User: This is my target, a GNAT-family acetyltransferase from Alistipes: MVRQEALPAAEIYVIRDSGNGFAAFAGIGADRLEMLFVAPSARGKGLGRELVEHVAVHCGVRRVDVNEQNAQAAGFYARMGFRIVSRDALDPSGRPYPILHLER

This is my starting minibinder: MEKYDKYFKKSLDGFKIVFIAAGGMVLFKVESKEDIRAFLEFLKENFDEIMEEAKKNPPANVEFIVNLIQYLEDILNQ

Predicted starting complex, target first:
Amino acid sequence: MVRQEALPAAEIYVIRDSGNGFAAFAGIGADRLEMLFVAPSARGKGLGRELVEHVAVHCGVRRVDVNEQNAQAAGFYARMGFRIVSRDALDPSGRPYPILHLER
Amino acid sequence: MEKYDKYFKKSLDGFKIVFIAAGGMVLFKVESKEDIRAFLEFLKENFDEIMEEAKKNPPANVEFIVNLIQYLEDILNQ
């Protein structure tokens, strides 16, 4: 029997709608929010806020990165209590799309 | 999916998937193959929209989604 050692895992938190479909998900790695998606049909219902609050309060998520040019996303996370702690002038591919590093 | 192979990152980390009710504060950690298959189909059905959101923060968010989909497919093919 081959024993598989446990490794750090990313966690996915998924919201189901009342019809057993899926409405939204958040992906986290360690203490960083890696992805937040709300299905178009489920937008405007506060699901993004609910997911972020849940993972921040219950899962220790404290960091998120956003493009500086994405003012809507930056504003959303600011309202959720994240603040800018640093900025990279280039994205990870070296292009001039600055990245804001936010912490809560 | 092949158009995103350049973002693929081979990972041994795996994923934990937790399903919660909409608007509820109760968490259920569900890892059944049926739930995983349904979630994979949701990702595939919304793939273009998810990738548009991920491109706002590339390549980290794109890599995460590509690795997630590959991981779920690997689980279902075991």

Where does it sit?

Reply: The binder's first strand pairs through its backbone with the target stretch from Ala10 to Arg16. Its first helix covers a hydrophobic patch around target Phe22, Phe25 and Phe37, and its second lies near target Ile12, Glu34 and Met35. All structures and binding outcomes here are predictions from modeled complexes, not measurements.

User: Each candidate edits the parent sequence, meaning the best binder so far. Is I17M/F42I stronger or weaker than the starting one?

Reply: It is predicted to be far weaker. In the parent, binder Ile17 rests on target Ile12, and binder Phe42 touches target Phe22, Phe25, Phe37 and Ala39. The candidate has no reliably modeled placement, so its contacts cannot explain the drop, though losing a ring from that aromatic patch is a plausible cause.

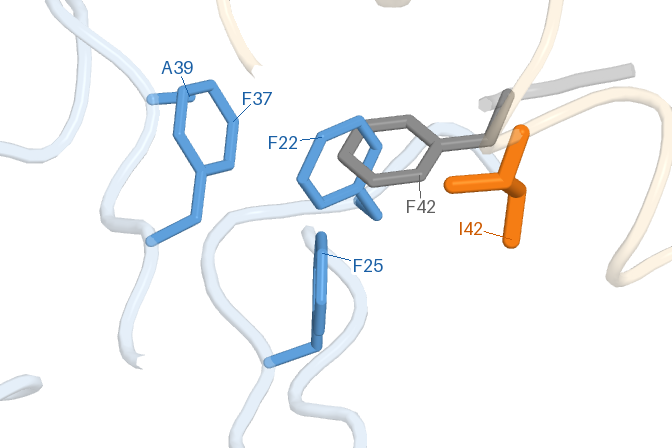
F42I by target Phe22, Phe25, Phe37 and Ala39, with the old side chain gray, the new one orange and target residues blue. Here and below, any dashes link polar atoms that lie close in one sampled model; some don't hold up in repeat predictions, and the text doesn't count them.

User: I need a binder at least as good as the parent. Does A22P/F64L clear that bar?

Reply: Yes, it is predicted to surpass it, and becomes the parent sequence. Proline has no amide hydrogen, and binder loop residue 22 trades its backbone hydrogen bond with target Arg16 for packing on target Arg16, Asp17 and Ser18. In the second helix, Leu64 only grazes target Ala10, Ile12, Gly27 and Met35, which phenylalanine pressed against. A stiffer loop or relieved crowding could account for the gain.

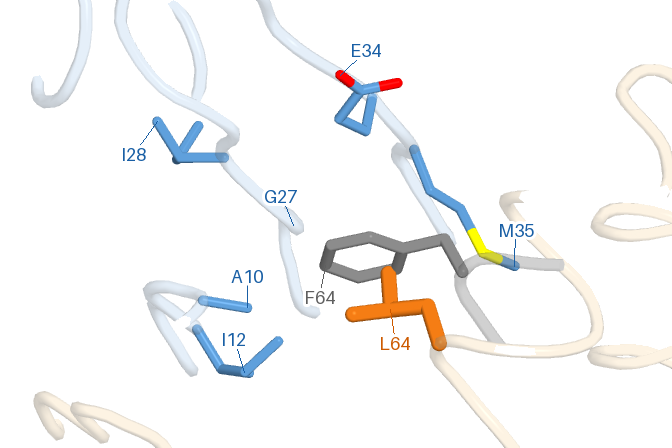
F64L beside target Ala10, Ile12, Gly27, Glu34 and Met35.

User: Does D5E/N61A make a better or a worse binder?

Reply: A better one, by prediction, and both edits carry forward. Binder loop residue 5 has no lasting target contact either way. In the second helix, Ala61 gives up asparagine's hydrogen bond to the target Glu34 backbone and barely reaches target Met35. Meanwhile, binder Pro58 gains packing on target Val66 and Ile99, and binder Lys56 a hydrogen bond to target Asn70. The smaller side chain may let this region settle, though neither edit is tested alone.

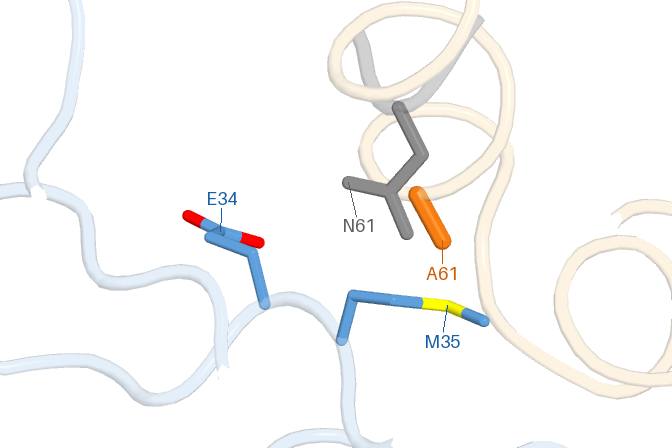
N61A beside target Glu34 and Met35.

User: Is F42V/K55Y likely to hurt the interaction?

Reply: Yes, it is predicted to hurt. Binder Val42 keeps target Phe22 but loses Phe25, Phe37 and Ala39, probably because it is too short to span the patch. Binder residue 55, at the end of the same helix, only brushes target Asn67 as lysine or tyrosine.

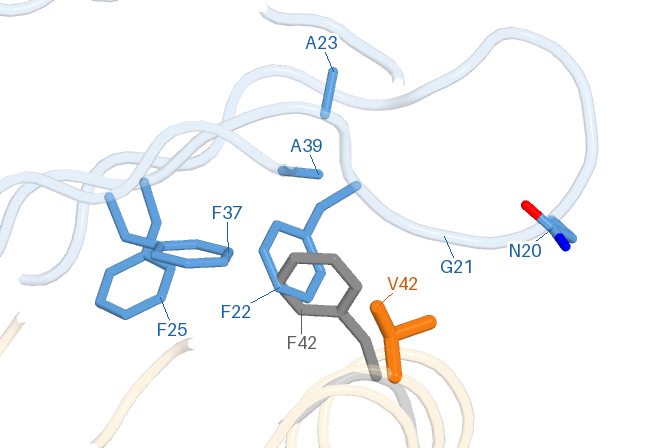
F42V near target Phe22, Phe25, Phe37 and Ala39.

User: Which describes F28Y/A60R, stronger or weaker?

Reply: Stronger in the prediction, so it becomes the parent sequence. Binder Ala60, in the second helix, hardly reached target Glu34. Arginine forms salt bridges with target Glu34 and Asp65, which may outweigh its closeness to the positive target Arg32. On the binder's second strand, Tyr28 grazes target Arg16, where phenylalanine had no steady contact. The salt bridges are the likelier explanation, but the edits come together.

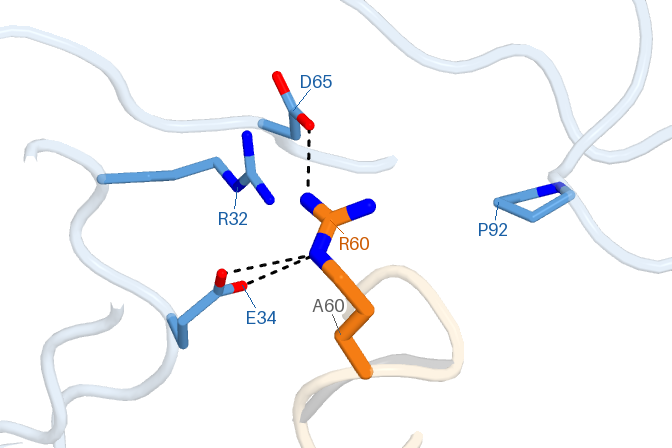
A60R among target Arg32, Glu34, Asp65 and Pro92.

User: Is G23D/D35S at least as good as the parent?

Reply: No, it is predicted to fall short. Binder loop residue 23 skims target Glu50 before and after, but now brings a like charge. In the first helix, Ser35 lacks aspartate's negative charge near target Arg16. Binder Gly14 also loses its backbone bond to target Ala10, and binder Phe19 its packing on target Arg16. Poorer charge matching may contribute.

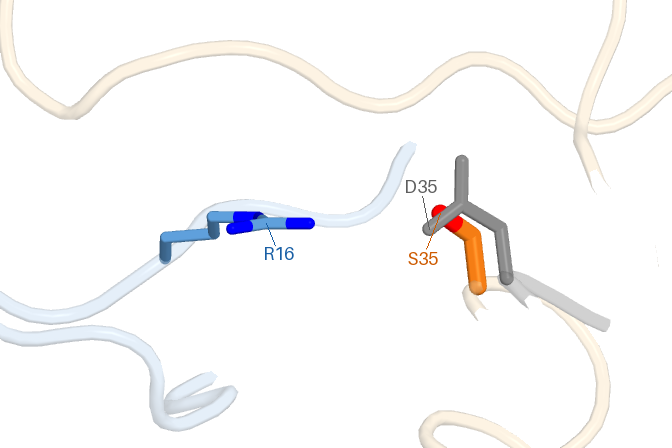
D35S beside target Arg16.

User: Better or worse with N57Q/L64F?

Reply: Much worse, according to the prediction. Binder loop residue 57 goes from grazing target Met35, Asp65 and Asn67 to grazing only Asn67. Binder Phe64 adds target Ala10 and Ile12 to leucine's contacts with Gly27 and Glu34, while binder Glu53 slips off target Met35. More contact need not mean a better fit: the ring may crowd this spot, though Gln57 could share the blame.

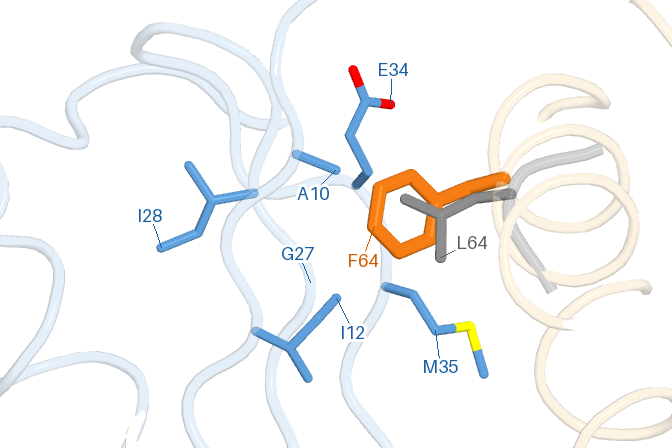
L64F beside target Ala10, Ile12, Gly27 and Glu34.

User: Should I expect V18E/N57Q to harm binding?

Reply: Yes, weaker binding is expected. Binder Val18 packs on target Tyr13 and pairs with the backbone of target Ile12 and Val14. Glutamate loses these contacts and sits near the like-charged target Glu11, which suggests disrupted strand pairing. Binder Gln57 gains packing on target Met35, without rescuing the candidate.

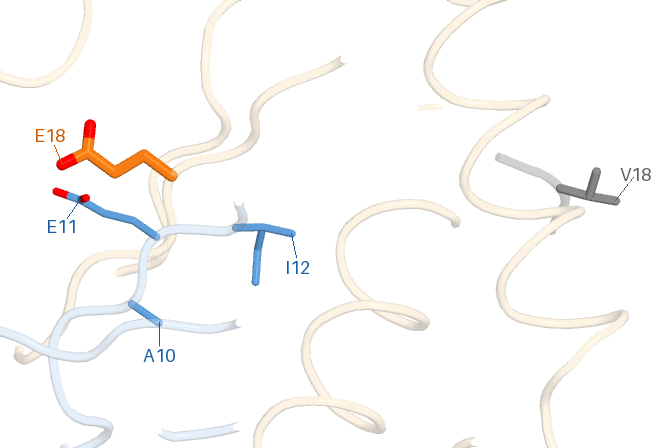
V18E near target Ala10, Glu11 and Ile12, with the old binder laid onto the new pose.

User: Is K9E/P58S the stronger or the weaker binder?

Reply: The weaker, as modeled. Binder loop residue 9 makes no stable target contact with either charge. Binder Pro58 lies against target Asp65, Val66 and Ile99, whereas serine merely brushes target Glu34. Binder Lys56 also loses its backbone hydrogen bonds to target Asn67 and Asn70, so the rigid proline probably helps position this loop.

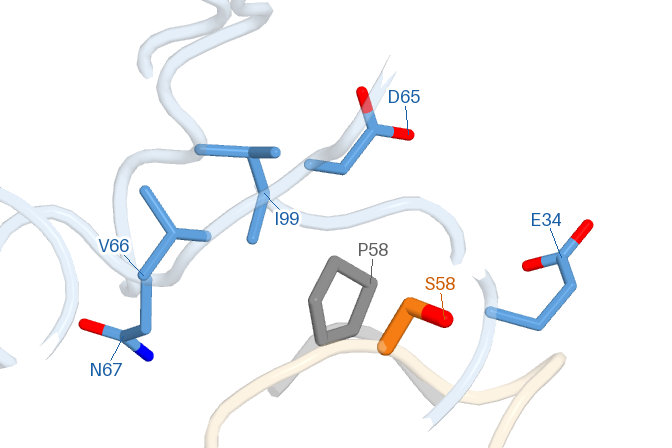
P58S near target Glu34, Asp65, Val66 and Ile99.

User: Does D13N/N57H meet the parent's standard?

Reply: Yes, it is predicted to roughly match it, and the parent stays. In the loop before the binder's first strand, Asn13 adds target Ala6 and Pro8 to aspartate's contact with Leu7. Binder His57 shifts its light contacts to target Glu34 and Tyr77. Hydrogen bonds to target Ala10 and Asn70 disappear, so gains and losses may cancel.

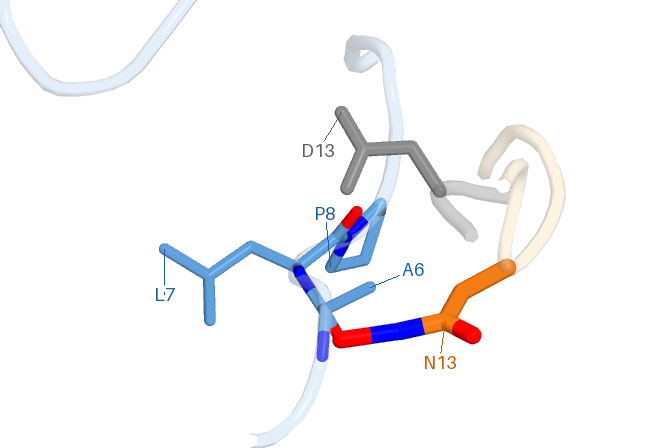
D13N beside target Ala6, Leu7 and Pro8.

User: Does I17P/I20P improve or worsen the binder?

Reply: It worsens predicted binding, and the binder shifts position. Binder Ile17 touched target Ile12, while binder Ile20 packed on target Tyr13, Ile15 and His54 and paired with the backbone of Val14 and Arg16. Neither proline keeps a steady contact. Proline cannot donate a backbone hydrogen bond and fits strands poorly, which likely undoes the pairing.

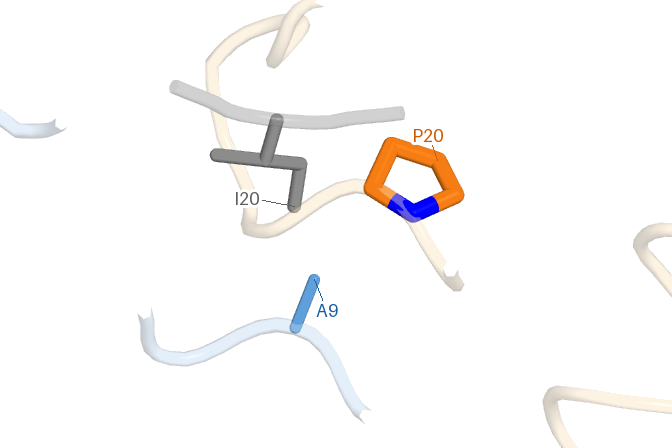
I20P with target Ala9, the old binder laid onto the new pose.

User: Would F19W/N57F hurt the interaction?

Reply: No, predicted binding stays about the same, and the parent is kept. On the binder's first strand, Trp19 retains phenylalanine's contacts with target Val14, Arg16 and Phe22. Binder Phe57 turns light contacts into packing on target Glu34, Met35, Leu36 and Val64. That may be offset by binder Ile17 leaving target Ile12 and binder Lys56 losing its bond to target Asn67.

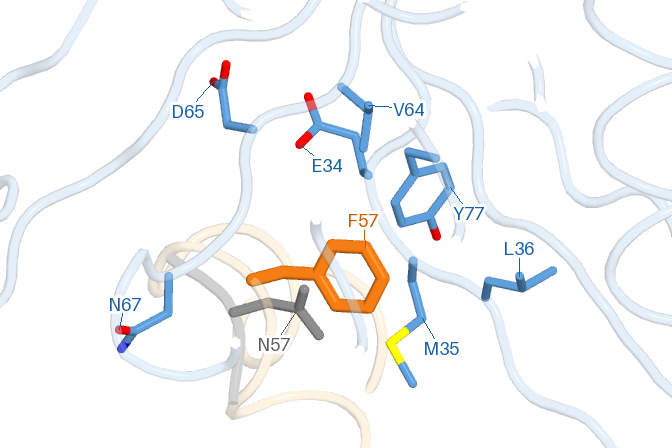
N57F among target Glu34, Met35, Leu36 and Val64.

User: Stronger or weaker with I50M/A61K?

Reply: Far weaker, by prediction. In the binder's first helix, Met50 touches target Phe25 and Phe37 just as isoleucine does. Binder Lys61 presses on target Glu34 and Met35, which alanine only skimmed, and binder Glu53 and Ala54 lose target Met35. Lysine may be too bulky here, or flexible methionine may fit less snugly.

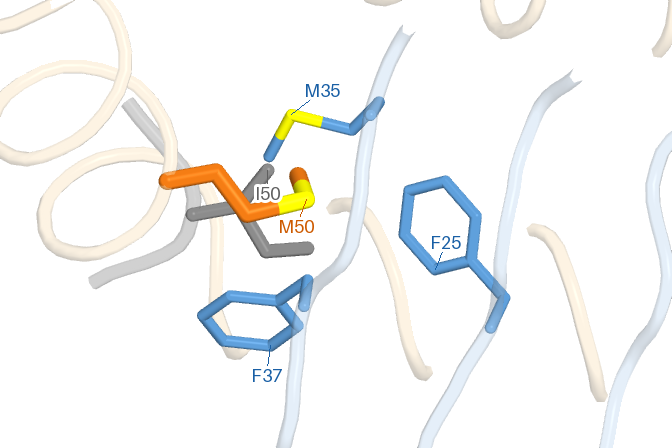
I50M beside target Phe25, Met35 and Phe37.

User: Does I17V/M25E at least equal the parent?

Reply: No, the prediction puts it below. Binder Val17 still packs on target Ile12, and binder loop residue 25 loses only methionine's faint contact with target His54. The binder's Gly14 bond to target Ala10 and Phe19 packing on target Arg16 also go. The small changes at the edited positions do not clearly explain the result.

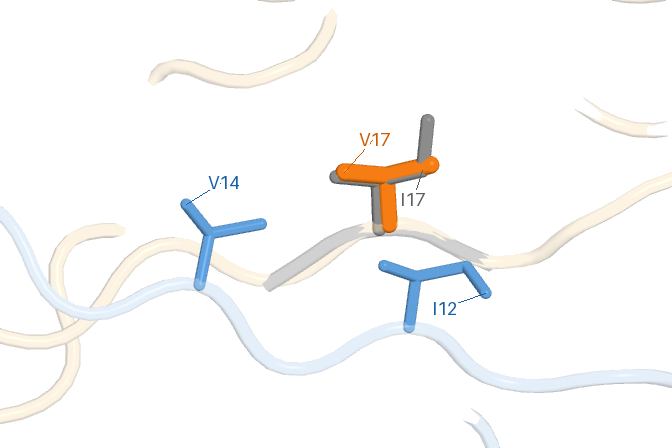
I17V beside target Ile12 and Val14.

User: Is the binder better or worse with K16Y/F42L?

Reply: It is predicted to be far worse. Binder Lys16 lies against the oppositely charged target Glu11 and pairs with the backbone of target Ala10 and Ile12, whereas tyrosine scarcely touches Ile12. Binder Leu42, like valine, keeps only target Phe22 from the aromatic patch. Both strand and helix lose contacts, so either edit could be responsible.

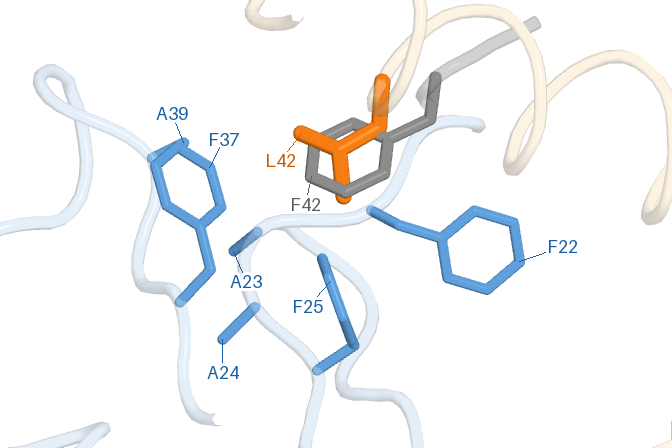
F42L near target Phe22, Phe25, Phe37 and Ala39.

User: Is I20V/A61T likely to do harm?

Reply: Yes, it is predicted to weaken binding. Binder Val20 keeps the backbone bond to target Val14 but loses the one to Arg16, along with isoleucine's packing on target Tyr13, Ile15 and His54. Binder Thr61 gains a hydrogen bond to the target Glu34 backbone and packs on Met35, much like the original asparagine. Valine may be too short, and threonine may bring back crowding.

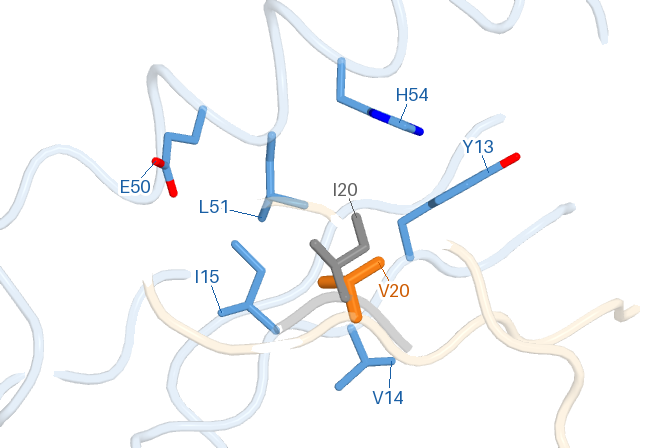
I20V near target Tyr13, Val14, Ile15 and His54.

User: Is M25V/D35N stronger or weaker than the parent?

Reply: Weaker, as predicted from the model. Binder Val25 loses methionine's light touch on target His54. Binder Asn35 grazes target Arg16 and Phe22 but lacks aspartate's charge. As with serine there, binder Phe19 leaves target Arg16, hinting that the acid helps hold that arginine, although neither replacement is tested alone.

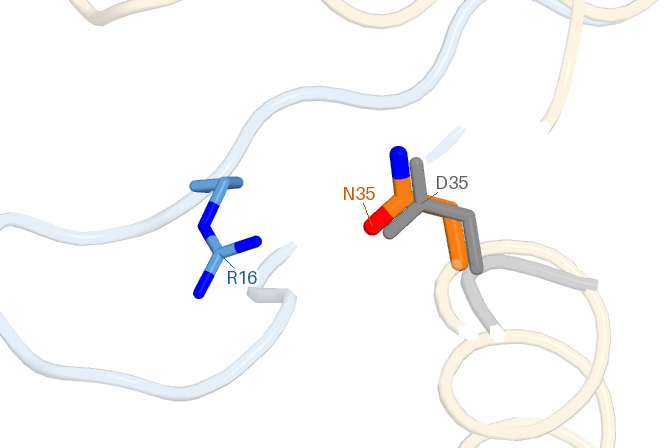
D35N beside target Arg16.

User: Does I17F/I50M reach the parent's level?

Reply: No, it is predicted to fall far short. Binder Phe17 still meets target Ile12, and Met50 still meets target Phe25 and Phe37. However, binder Gly14 and Ile20 lose backbone bonds to target Ala10 and Arg16, at opposite ends of the strand pairing. The larger ring may disturb the strand, but Met50 appears in another steep decline and is also suspect.

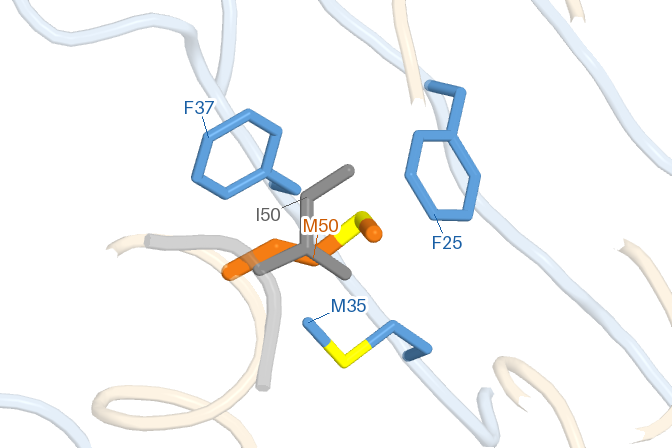
I50M near target Phe25, Met35 and Phe37.

User: Which design is best overall?

Reply: The one carrying D5E/A22P/F28Y/A60R/N61A/F64L. It is predicted to bind far better than the start, with a confidently modeled interface.

Its sequence is: MEKYEKYFKKSLDGFKIVFIAPGGMVLYKVESKEDIRAFLEFLKENFDEIMEEAKKNPPRAVELIVNLIQYLEDILNQ

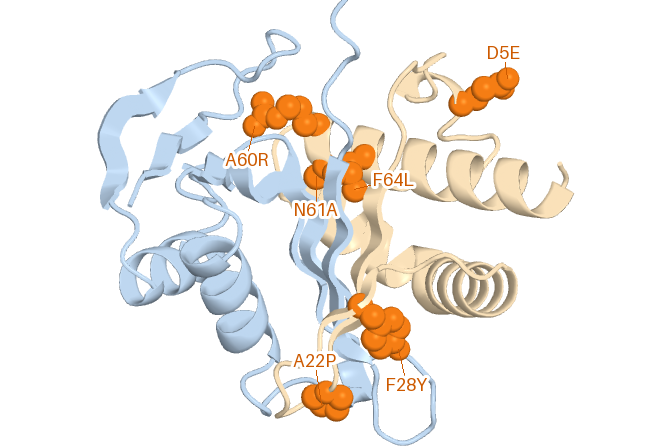
The whole final complex, with the target pale blue, the binder pale orange and side chains that differ from the start as orange spheres.

User: What does this target want from a binder?

Reply: Since the edits come in pairs, preferences at single positions are inferences. The predictions favor an intact binder strand paired with target Ala10 to Arg16, with Lys16, Ile17, Val18 and Ile20 on the binder and an aromatic residue at 19. They favor binder Phe42 and Ile50 on the target's aromatic patch, and an acid at binder position 35 near target Arg16.

They also favor proline at binder loop positions 22 and 58, arginine at 60 for target Glu34 and Asp65, and the smaller Ala61 and Leu64 near target Glu34 and Met35. Position 57 appears to tolerate histidine or phenylalanine, though both glutamine candidates fare worse.

The predictions argue against proline or glutamate in the binder's pairing strand, aliphatic replacements for its Phe42, methionine at 50, and added bulk at 61 or 64, even where that bulk makes new contacts.